Client: The target is Type-5 uracil-DNA glycosylase, with this sequence: MARERGRRVSAGRAGPASPGAGWPADPATASTPVARTAPEVHQLAVAAADCAELDARVSVCRACPRLVAWREETAAVRRAAFADQPYWGRPVPSFGPPDARLLIVGLAPAAHGGNRTGRIFTGDRSGDWLFAALNRAGLARLPTSVAADDGQHLIDTRLVAAVRCAPPANRPTPQERDTCRPWLVRDLHLLRPGLRVIVVLGGFAWTALWPALGAAGYPLPPRRTPFGHGATVDLAGLSIIGCYHPSQQNTFTGRLTAPMLDQVFAEAVERLRESH

The starting minibinder is: STEDLSFEELADILESGASSKKEKADAIKVLAENIAHLAAPEFSDEFLSAEHSLEEKKNLRDRFEAKADLMKKYLTPEQFKLFEKVISDIEKMI

This is the structural model for those sequences.
């Protein structure tokens, strides 16, 4: 069944998926309001009543012109290995249940991963590492995540990128990070009643998280702990744990190993049990 | 799986008398693919500069240099040129 949806390769360039046109798990419709400026991101994020509405509004955002241009060009051009597959080419929404007690914060979608598949950390090597570890920890149904319709679901876990659009060279600007922040703030606000642990993948996501926590109403410590693998901050019933990003560079160079990644999720699961 | 192995773990497969011809071929393929990714024009020096300390960069450079003869033996000349580029890119950030 998954191959039937992937058979939409047109004779010309495909471009990004149209909202409501049948992409699996597409949260948006053709009538979903579109943020085109930073103030509109804030306005539409605050007004999203639940995670489903938030995901829809995220998935059609056009507030960062450089990122819009890049994600859509990548979807039109495609990588040779995926030339016969349609690309999502839109901002990538959060993945996982709206009542999750664990939130995982990554940097941004990969150009041929989440930007292709429409699910964060899905369709690239970093995602393969992450989902295998989540499955070993009992936090993901399947050991792989390969397509939006593959039957994967997260258990007590929600996954988000700090920047929702694939950026050139994996480098969002500080302005793009700040423009995108209200989407993360709203995820944090909606999750807050049950949220107990945040695992943060890499230094960029760590830096992006603290202003979002403050805007979501969390009391911030007077000094920020520097990012590091296993760095832990306890904050108003919330534990925040730093983890090296499972990037190809970190995994190939041995900076991050599978046991190290498993240790982070074992710690997260232990804290979930302690907090009820 | 061979694709999950680090640089040194792959190098160990090449150095081991216990490795089969197929195991070595698989290790070479994975080494070459990862080296090409590190050397690619879209490789961001943000990774090396933002997330790695000076000590980590020196350590990585030294670890790669320690295997240069092994890489030259098993990689094609084109692949080895990419390996040298990775070392050069790290050195520029030291």
């Amino acid at each position: 069944m998954a191959r039937e949806r992937g058979r939409r390769v047109s004779a010309g360039r495909a471009g990004p998926a149209s909202p409501g046109a049948g992409w699996p798990a597409d949260p948006a419709t053709a009538s979903t309001p579109v943020a085109r400026t930073a103030p509109e991101v804030h306005q539409l994020a605050v007004a999203a009543a639940d995670c489903a509405e938030l995901d829809a509004r995220v998935s059609v955002c056009r507030a960062c012109p450089r990122l819009v241009a890049w994600r859509e060009e990548t979807a039109a051009v495609r990588r040779a290995a995926f030339a016969d597959q349609p690309y999502w080419g839109r901002p990538v929404p959060s993945f996982g249940p709206p009542d999750a007690r664990l939130l995982i914060v990554g940097l941004a979608p990969a150009a041929h991963g989440g930007n292709r598949t429409g699910r964060i950390f899905t369709g690239d090597r970093s995602g393969d590492w992450l989902f295998a570890a989540l499955n070993r920890a009992g936090l993901a149904r399947l050991p792989t995540s390969v397509a939006a319709d593959d039957g994967q679901h997260l258990i007590d876990t929600r996954l988000v990128a700090a920047v929702r659009c694939a950026p050139p060279a994996n480098r969002p600007t500080p302005q793009e990070r700040d423009t995108c922040r209200p989407w993360l703030v709203r995820d944090l606000h909606l999750l807050r009643p049950g949220l107990r642990v945040i695992v943060v993948l890499g230094g960029f996501a760590w830096t992006a998280l603290w202003p979002a926590l403050g805007a979501a109403g969390y009391p911030l410590p007077p000094r920020r702990t520097p990012f590091g693998h296993g760095a832990t901050v306890d904050l108003a019933g919330l534990s925040i744990i730093g983890c090296y990003h499972p990037s190809q560079q970190n995994t190939f160079t041995g900076r991050l190993t599978a046991p190290m990644l498993d240790q982070v999720f074992a710690e997260a699961v232990e804290r979930l049990r302690e907090s009820h | 799986s061979t694709e999950d192995l680090s640089f040194e773990e792959l190098a160990d497969i090449l150095e081991s008398g216990a490795s089969s011809k197929k195991e070595k071929a698989d290790a070479i393929k994975v080494l070459a693919e990862n080296i090409a990714h590190l050397a690619a024009p879209e490789f961001s020096d943000e990774f090396l500069s933002a997330e790695h300390s000076l000590e980590e960069k020196k350590n990585l450079r030294d670890r790669f240099e320690a295997k240069a003869d092994l890489m030259k033996k098993y990689l094609t000349p084109e692949q080895f040129k990419l390996f040298e580029k990775v070392i050069s890119d790290i050195e520029k950030m030291i």

Consultant: All the structures and changes in binding we discuss are computed predictions, not laboratory measurements.

Client: What happens if the binder takes Ser6 to Tyr, Leu38 to Asn and Ser44 to Asp?

Consultant: That is predicted to be very harmful, so the start remains the working design. Tyr6 gains packing against target Phe252, Thr253 and Gly254, but polar Asn38 hardly reaches target Gln249 and Phe252, which leucine covers. Asp44 rests on target Ala169, giving up serine's hydrogen bond to target Arg171. Losing hydrophobic cover on Phe252 is a plausible cause, though no change is isolated.

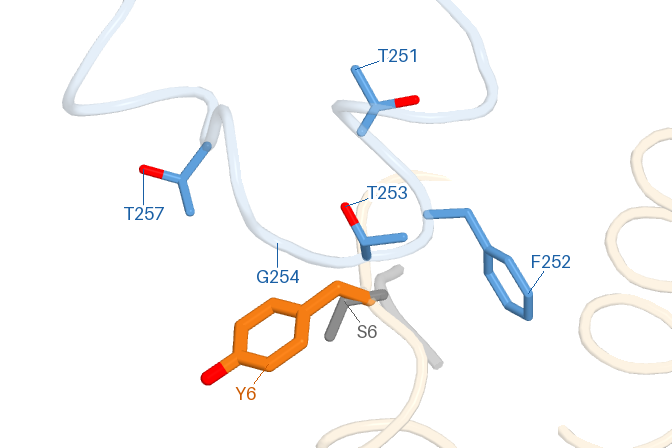
Ser6 to Tyr, with the old side chain gray, the new one orange, and target residues including Phe252, Thr253 and Gly254 blue. The close-ups each come from a single predicted structure, whose polar contacts are dashed; the text counts only contacts that most of the models share.

Client: What about His37 to Phe, Phe43 to Val, His52 to Phe and Glu84 to Lys?

Consultant: This variant is predicted to boost binding, and all four changes enter the working design. Phe37 gives up histidine's hydrogen bond to target Gln248 but lies against both Gln248 and Gln249. Phe52 keeps the contact with target Arg255 and adds Thr253. Val43 and Lys84 make no lasting target contact, so the gain probably comes from the two nonpolar rings covering more surface.

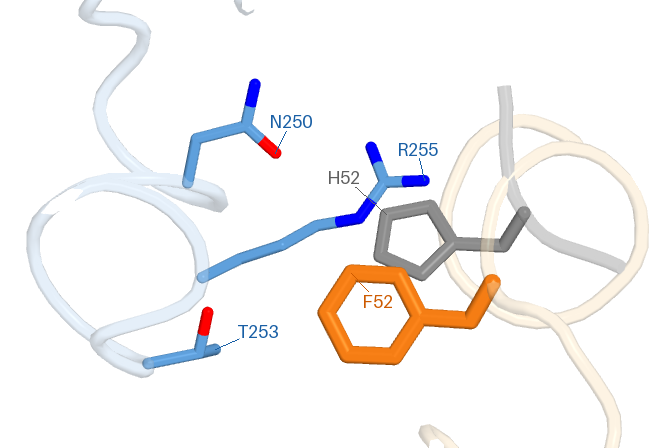
His52 to Phe, beside target Asn250, Thr253 and Arg255.

Client: How does it fare with Phe37 to Trp, Glu46 to Ser, Glu56 to Lys and Leu60 to Tyr?

Consultant: It scores far below the working design. The binder cannot be placed reliably, so only the old contacts offer clues. Glu46 and Glu56 form salt bridges with target Arg171 and Arg255, respectively, and both acids are removed. Lysine might also repel Arg255, while larger rings at 37 and 60 might crowd target Gln248 and Thr253.

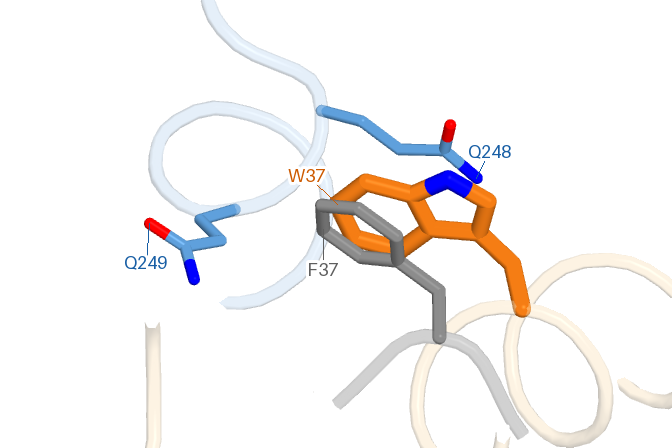
Phe37 to Trp, with target Gln248 and Gln249.

Client: And Ser44 to Asp, Leu48 to Trp and Ser49 to Leu?

Consultant: Together they are predicted to be helpful, and all three join the working design. None of the replaced residues holds a steady target contact. Now Asp44 forms a salt bridge with target Arg171, and the broad Trp48 ring reaches target Gln249 and Thr253, while Leu49 stays off the interface. Asp44 misses that bridge in the first variant, so its role seems to depend on its surroundings.

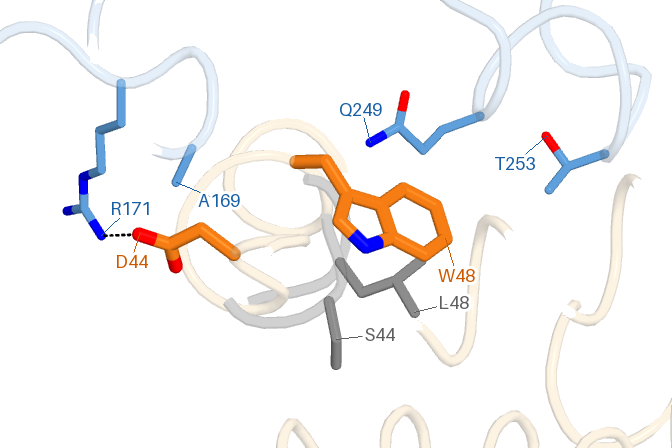
Leu48 to Trp and Ser44 to Asp near target Arg171, Gln249 and Thr253, with the old binder laid onto the new pose.

Client: What comes of Trp48 to Asn, Phe52 to Gln and Leu60 to Val?

Consultant: They are predicted to diminish binding and are not kept. Asn48 only grazes target Gln249, where tryptophan spans Gln249 and Thr253. Gln52 and Val60 still meet target Arg255 and Thr253, respectively, but the binder shifts position. Smaller side chains probably fill this region less well.

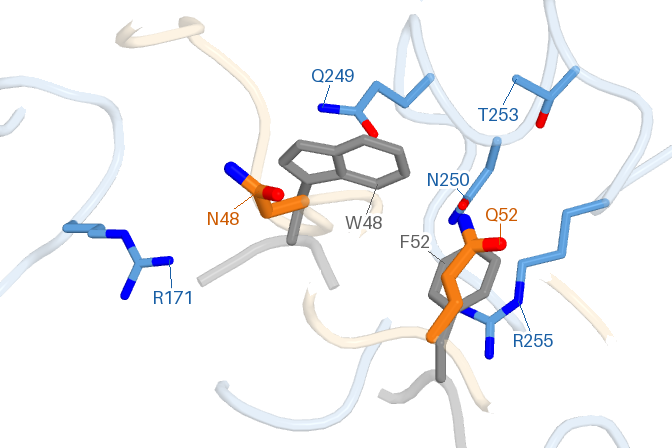
Phe52 to Gln and Trp48 to Asn, near target Gln249, Thr253 and Arg255.

Client: Suppose we take Asp4 to Glu, Leu5 to Glu, Leu10 to Phe and Phe64 to Leu?

Consultant: The variant scores below the working design. Glu4 loses aspartate's hydrogen bond to target Trp129, although Glu5 takes it over and pairs with target Arg125. Phe10 loses leucine's packing against target Phe252, and Leu64 gives up a faint contact there. The new salt bridge apparently cannot make up for the losses.

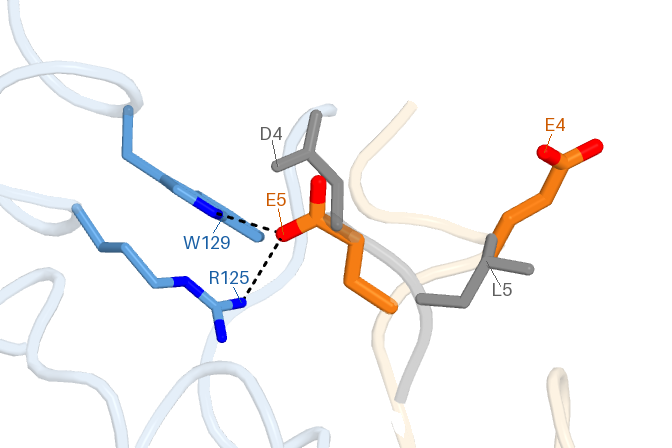
Leu5 to Glu and Asp4 to Glu, with target Arg125 and Trp129.

Client: What about Phe37 to Tyr, Glu56 to Pro and Leu60 to Phe?

Consultant: That set is predicted to diminish binding sharply. No dependable arrangement of the complex emerges, so explanations are tentative. Proline removes the salt bridge to target Arg255 and may disturb the binder's fourth helix. The larger residues at 37 and 60 may fit poorly against target Gln248, Gln249 and Thr253.

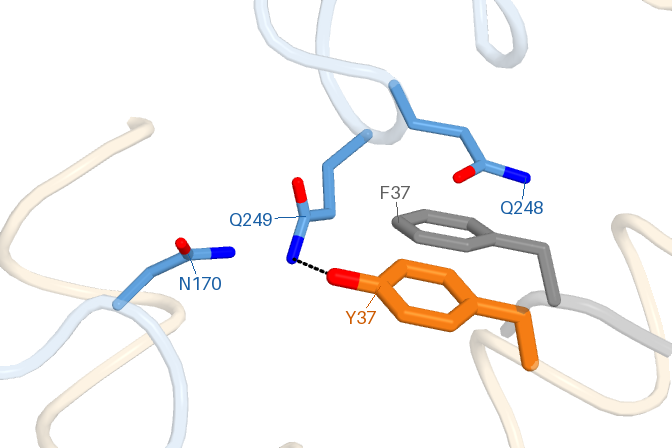
Phe37 to Tyr, with target Asn170, Gln248 and Gln249.

Client: How about Asp44 to Glu, Glu46 to Asp and Phe64 to Trp?

Consultant: These are predicted to be harmful. Glu44 keeps the salt bridge to target Arg171 but loses aspartate's packing, and the shorter Asp46 no longer brushes that arginine. Trp64 gains contact with target Phe252, while binder Phe37 leaves target Gln249. Preserving charge does not seem enough to preserve fit.

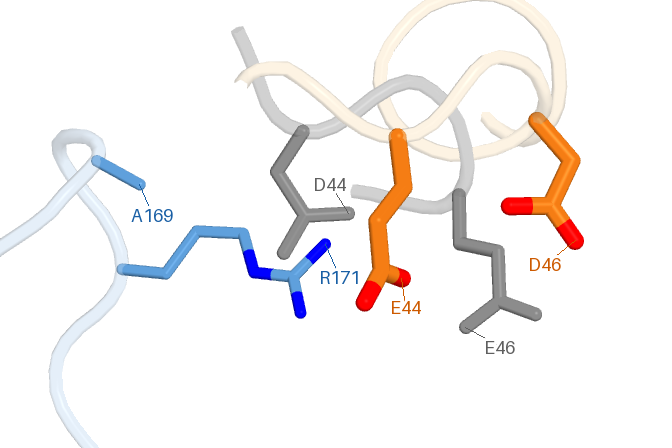
Asp44 to Glu and Glu46 to Asp, beside target Ala169 and Arg171.

Client: And Glu8 to Asp, Leu38 to Met, Glu42 to Lys and Phe52 to Trp?

Consultant: This combination scores below the working design. Met38 stays on target Phe252 but trades Gln249 for Thr253, which Trp52 also reaches. Positions 8 and 42 lose only marginal contacts. Elsewhere, binder Asp4 loses its hydrogen bond to target Trp129 and approaches target Asp128, so repulsion between acids may contribute.

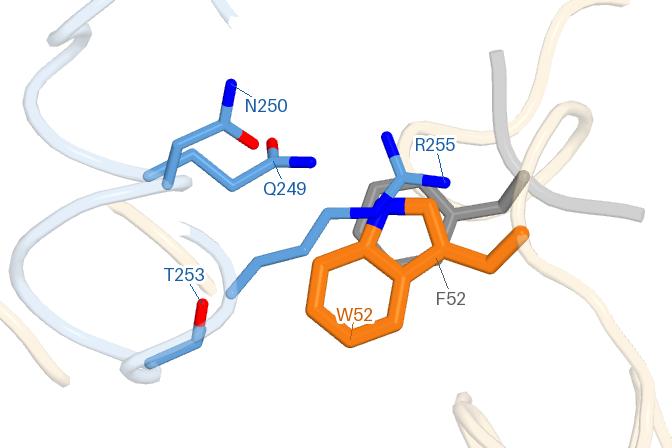
Phe52 to Trp, near target Thr253 and Arg255.

Client: What do Asp4 to Phe, Phe7 to Ile, Leu38 to Gln and Arg63 to Ser do?

Consultant: They are predicted to diminish binding. Phe4 lies across target Asp128, Trp129 and Ala132 but lacks aspartate's hydrogen bond. Ile7 preserves the contacts with target Phe252, whereas Gln38 loses that ring, and Ser63 drops the hydrogen bond to target Thr253's backbone. As with Asn38, a polar residue seems a poor neighbor for Phe252.

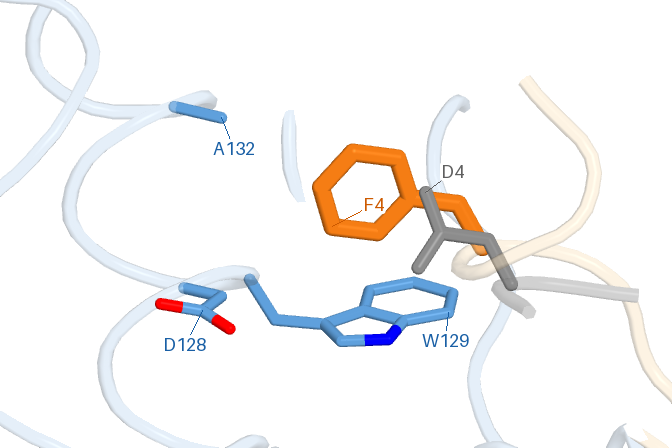
Asp4 to Phe, with target Asp128, Trp129 and Ala132.

Client: What is the prediction for Phe37 to Asn, Asp44 to Arg, Glu56 to Gln and Leu60 to His?

Consultant: It scores far below the working design. Asn37 loses most of the ring's contact with target Gln248 and Gln249. Arg44 and Gln56 forfeit the salt bridges to target Arg171 and Arg255, and the binder settles differently. His60 adds a hydrogen bond to target Thr253's backbone, apparently too little to compensate.

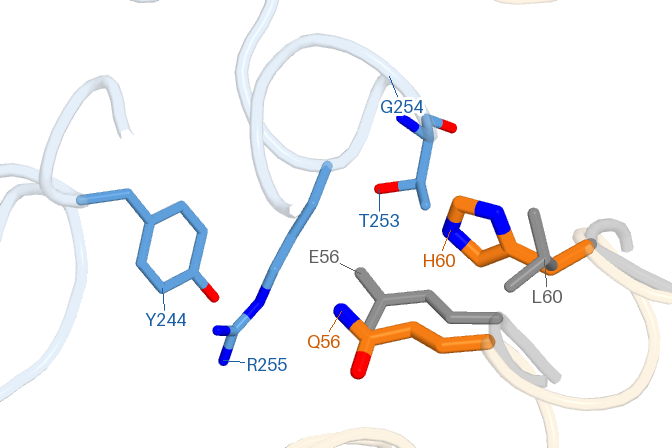
Leu60 to His and Glu56 to Gln near target Tyr244, Thr253 and Arg255, with the old binder laid onto the new pose.

Client: How about Phe7 to Leu, Phe52 to Pro and Phe64 to Met?

Consultant: That variant is predicted to be harmful. Leu7 keeps the backbone hydrogen bond and packing with target Phe252, Pro52 still meets target Arg255, and Met64 loses only glancing contacts. These contacts explain little, though proline may reshape its loop, since binder Glu51 exchanges its backbone hydrogen bond to Arg255 for a salt bridge.

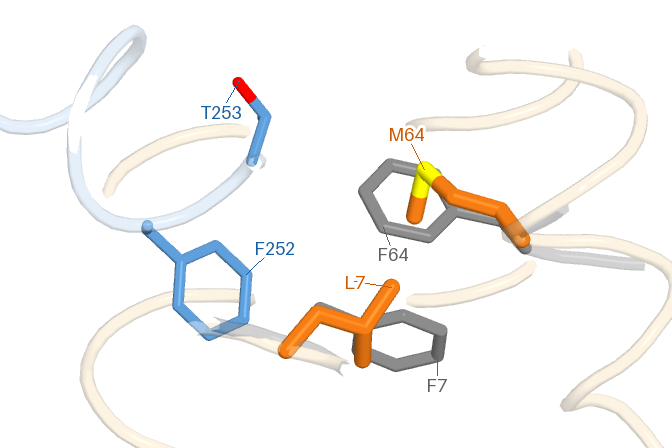
Phe7 to Leu and Phe64 to Met, beside target Phe252 and Thr253.

Client: And Leu5 to Tyr, Glu46 to Gln and Glu51 to Ile?

Consultant: The result scores below the working design. Ile51 keeps its backbone hydrogen bond to target Arg255 and touches Gln249, but loses glutamate's hydrogen bond to target Gly203's backbone and its packing against Phe227. Binder Phe47 also leaves target Leu107 and Arg171. Positions 5 and 46 hardly engage the target either way, making 51 the likeliest cause.

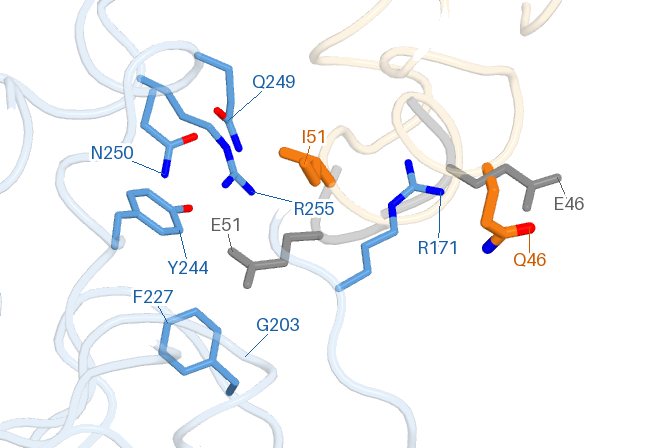
Glu51 to Ile and Glu46 to Gln, with target Arg171, Gly203, Phe227, Gln249 and Arg255.

Client: What happens with Phe52 to Trp, Glu56 to Gln and Arg63 to His?

Consultant: They are predicted to be harmless but bring no clear gain, so the working design stays. Trp52 adds contact with target Thr253, Gln56 replaces the salt bridge to target Arg255 with a hydrogen bond, and His63 loses the bond to Thr253's backbone. Either those lost interactions matter little or the new ones offset them.

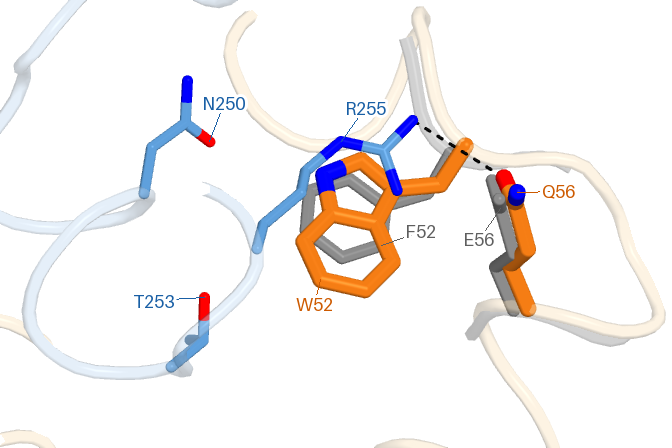
Phe52 to Trp and Glu56 to Gln, near target Asn250, Thr253 and Arg255.

Client: Suppose we take Ser6 to Thr, Phe7 to Met, Asp44 to Thr and Phe47 to Glu?

Consultant: This is predicted to diminish binding. Thr6 and Met7 keep the old contacts, while Thr44 offers target Arg171 a hydrogen bond in place of a salt bridge. Glu47 supplies a new bridge to Arg171 but abandons target Leu107 and Phe204. That hydrophobic patch probably suits a ring better than a charge.

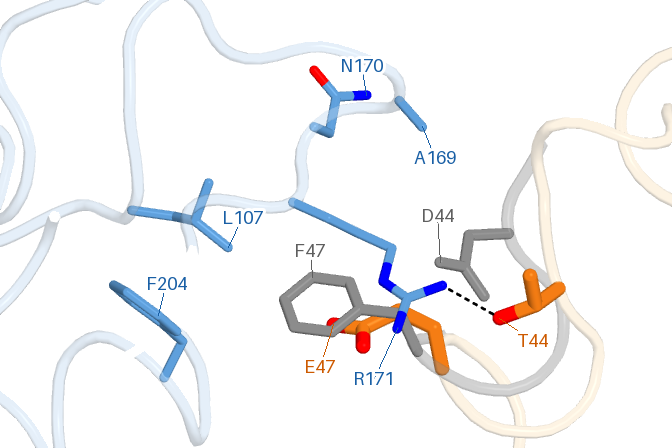
Phe47 to Glu and Asp44 to Thr, with target Leu107, Arg171 and Phe204.

Client: What about Glu3 to Lys, Phe7 to Leu, Asn34 to Val and Glu46 to Asp?

Consultant: The set is predicted to be very harmful. Lys3 keeps the backbone hydrogen bond to target Arg125, though with a like charge. Val34 retains packing against target Phe252 but loses hydrogen bonds to Arg125 and Gln248. Leu7 and Asp46 alter few contacts. Binder Phe47 and Trp48 also lose packing, suggesting a wider disturbance, perhaps because branched valine suits helices poorly.

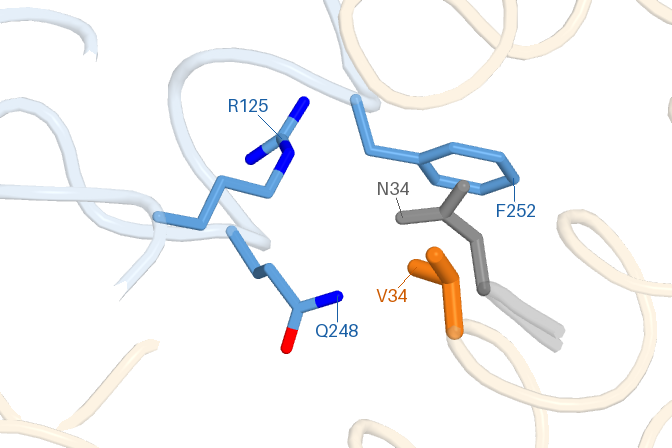
Asn34 to Val, beside target Arg125, Gln248 and Phe252.

Client: And Phe7 to Tyr, Asn34 to Tyr and Glu42 to Asp?

Consultant: It scores about level with the working design and is not adopted. Tyr7 keeps the contacts with target Phe252, and Asp42 remains peripheral. Tyr34 loses the same hydrogen bonds as valine while resting against target Gln248 and Phe252, so those bonds appear dispensable here. New salt bridges from binder Glu3 and Asp4 to target Arg125 may compensate.

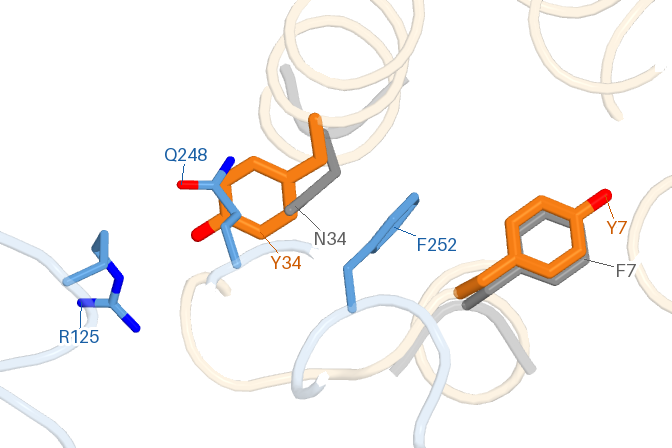
Asn34 to Tyr and Phe7 to Tyr, with target Arg125, Gln248 and Phe252.

Client: Which design comes out best overall?

Consultant: The fourth variant, which scores far above the start and has a confidently predicted interface. It carries His37 to Phe, Phe43 to Val, Ser44 to Asp, Leu48 to Trp, Ser49 to Leu, His52 to Phe and Glu84 to Lys.

Its sequence is: STEDLSFEELADILESGASSKKEKADAIKVLAENIAFLAAPEVDDEFWLAEFSLEEKKNLRDRFEAKADLMKKYLTPEQFKLFKKVISDIEKMI

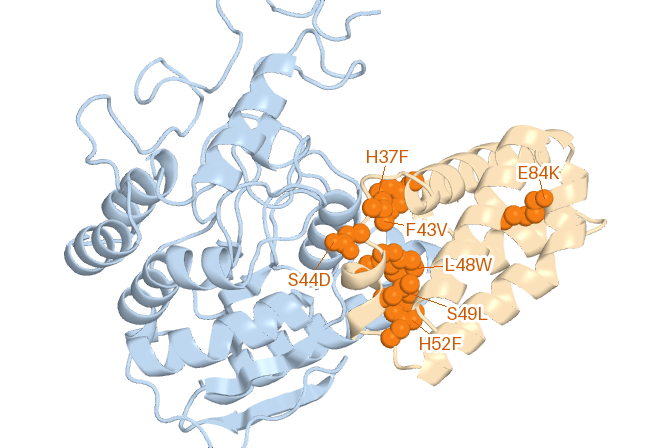
The whole final complex, with the target pale blue, the binder pale orange and side chains that differ from the start as orange spheres.

Client: So what does this target want from a binder?

Consultant: The predictions favor hydrophobic cover around target Phe252, supplied by binder Phe7, Leu10, Leu31 and Leu38, with a backbone hydrogen bond from position 7. They also favor aromatic rings: Phe37 on target Gln248 and Gln249, Phe47 on target Leu107 and Phe204, Trp48 on target Gln249 and Thr253, and Phe or Trp at 52 against target Arg255.

Around that packing, they favor binder Asp44 paired with target Arg171, Glu51 reaching target Gly203's backbone, and a hydrogen bond acceptor at 56 for target Arg255. Binder positions 34 and 63 show some freedom.

They disfavor polar residues at 38, shrinking the rings, and positive charges near the target's arginines. Changing 37, 56 and 60 together scores far lower every time, so Phe37 and Leu60 are sensible to keep. Because every variant combines changes, these preferences for individual positions remain inferences.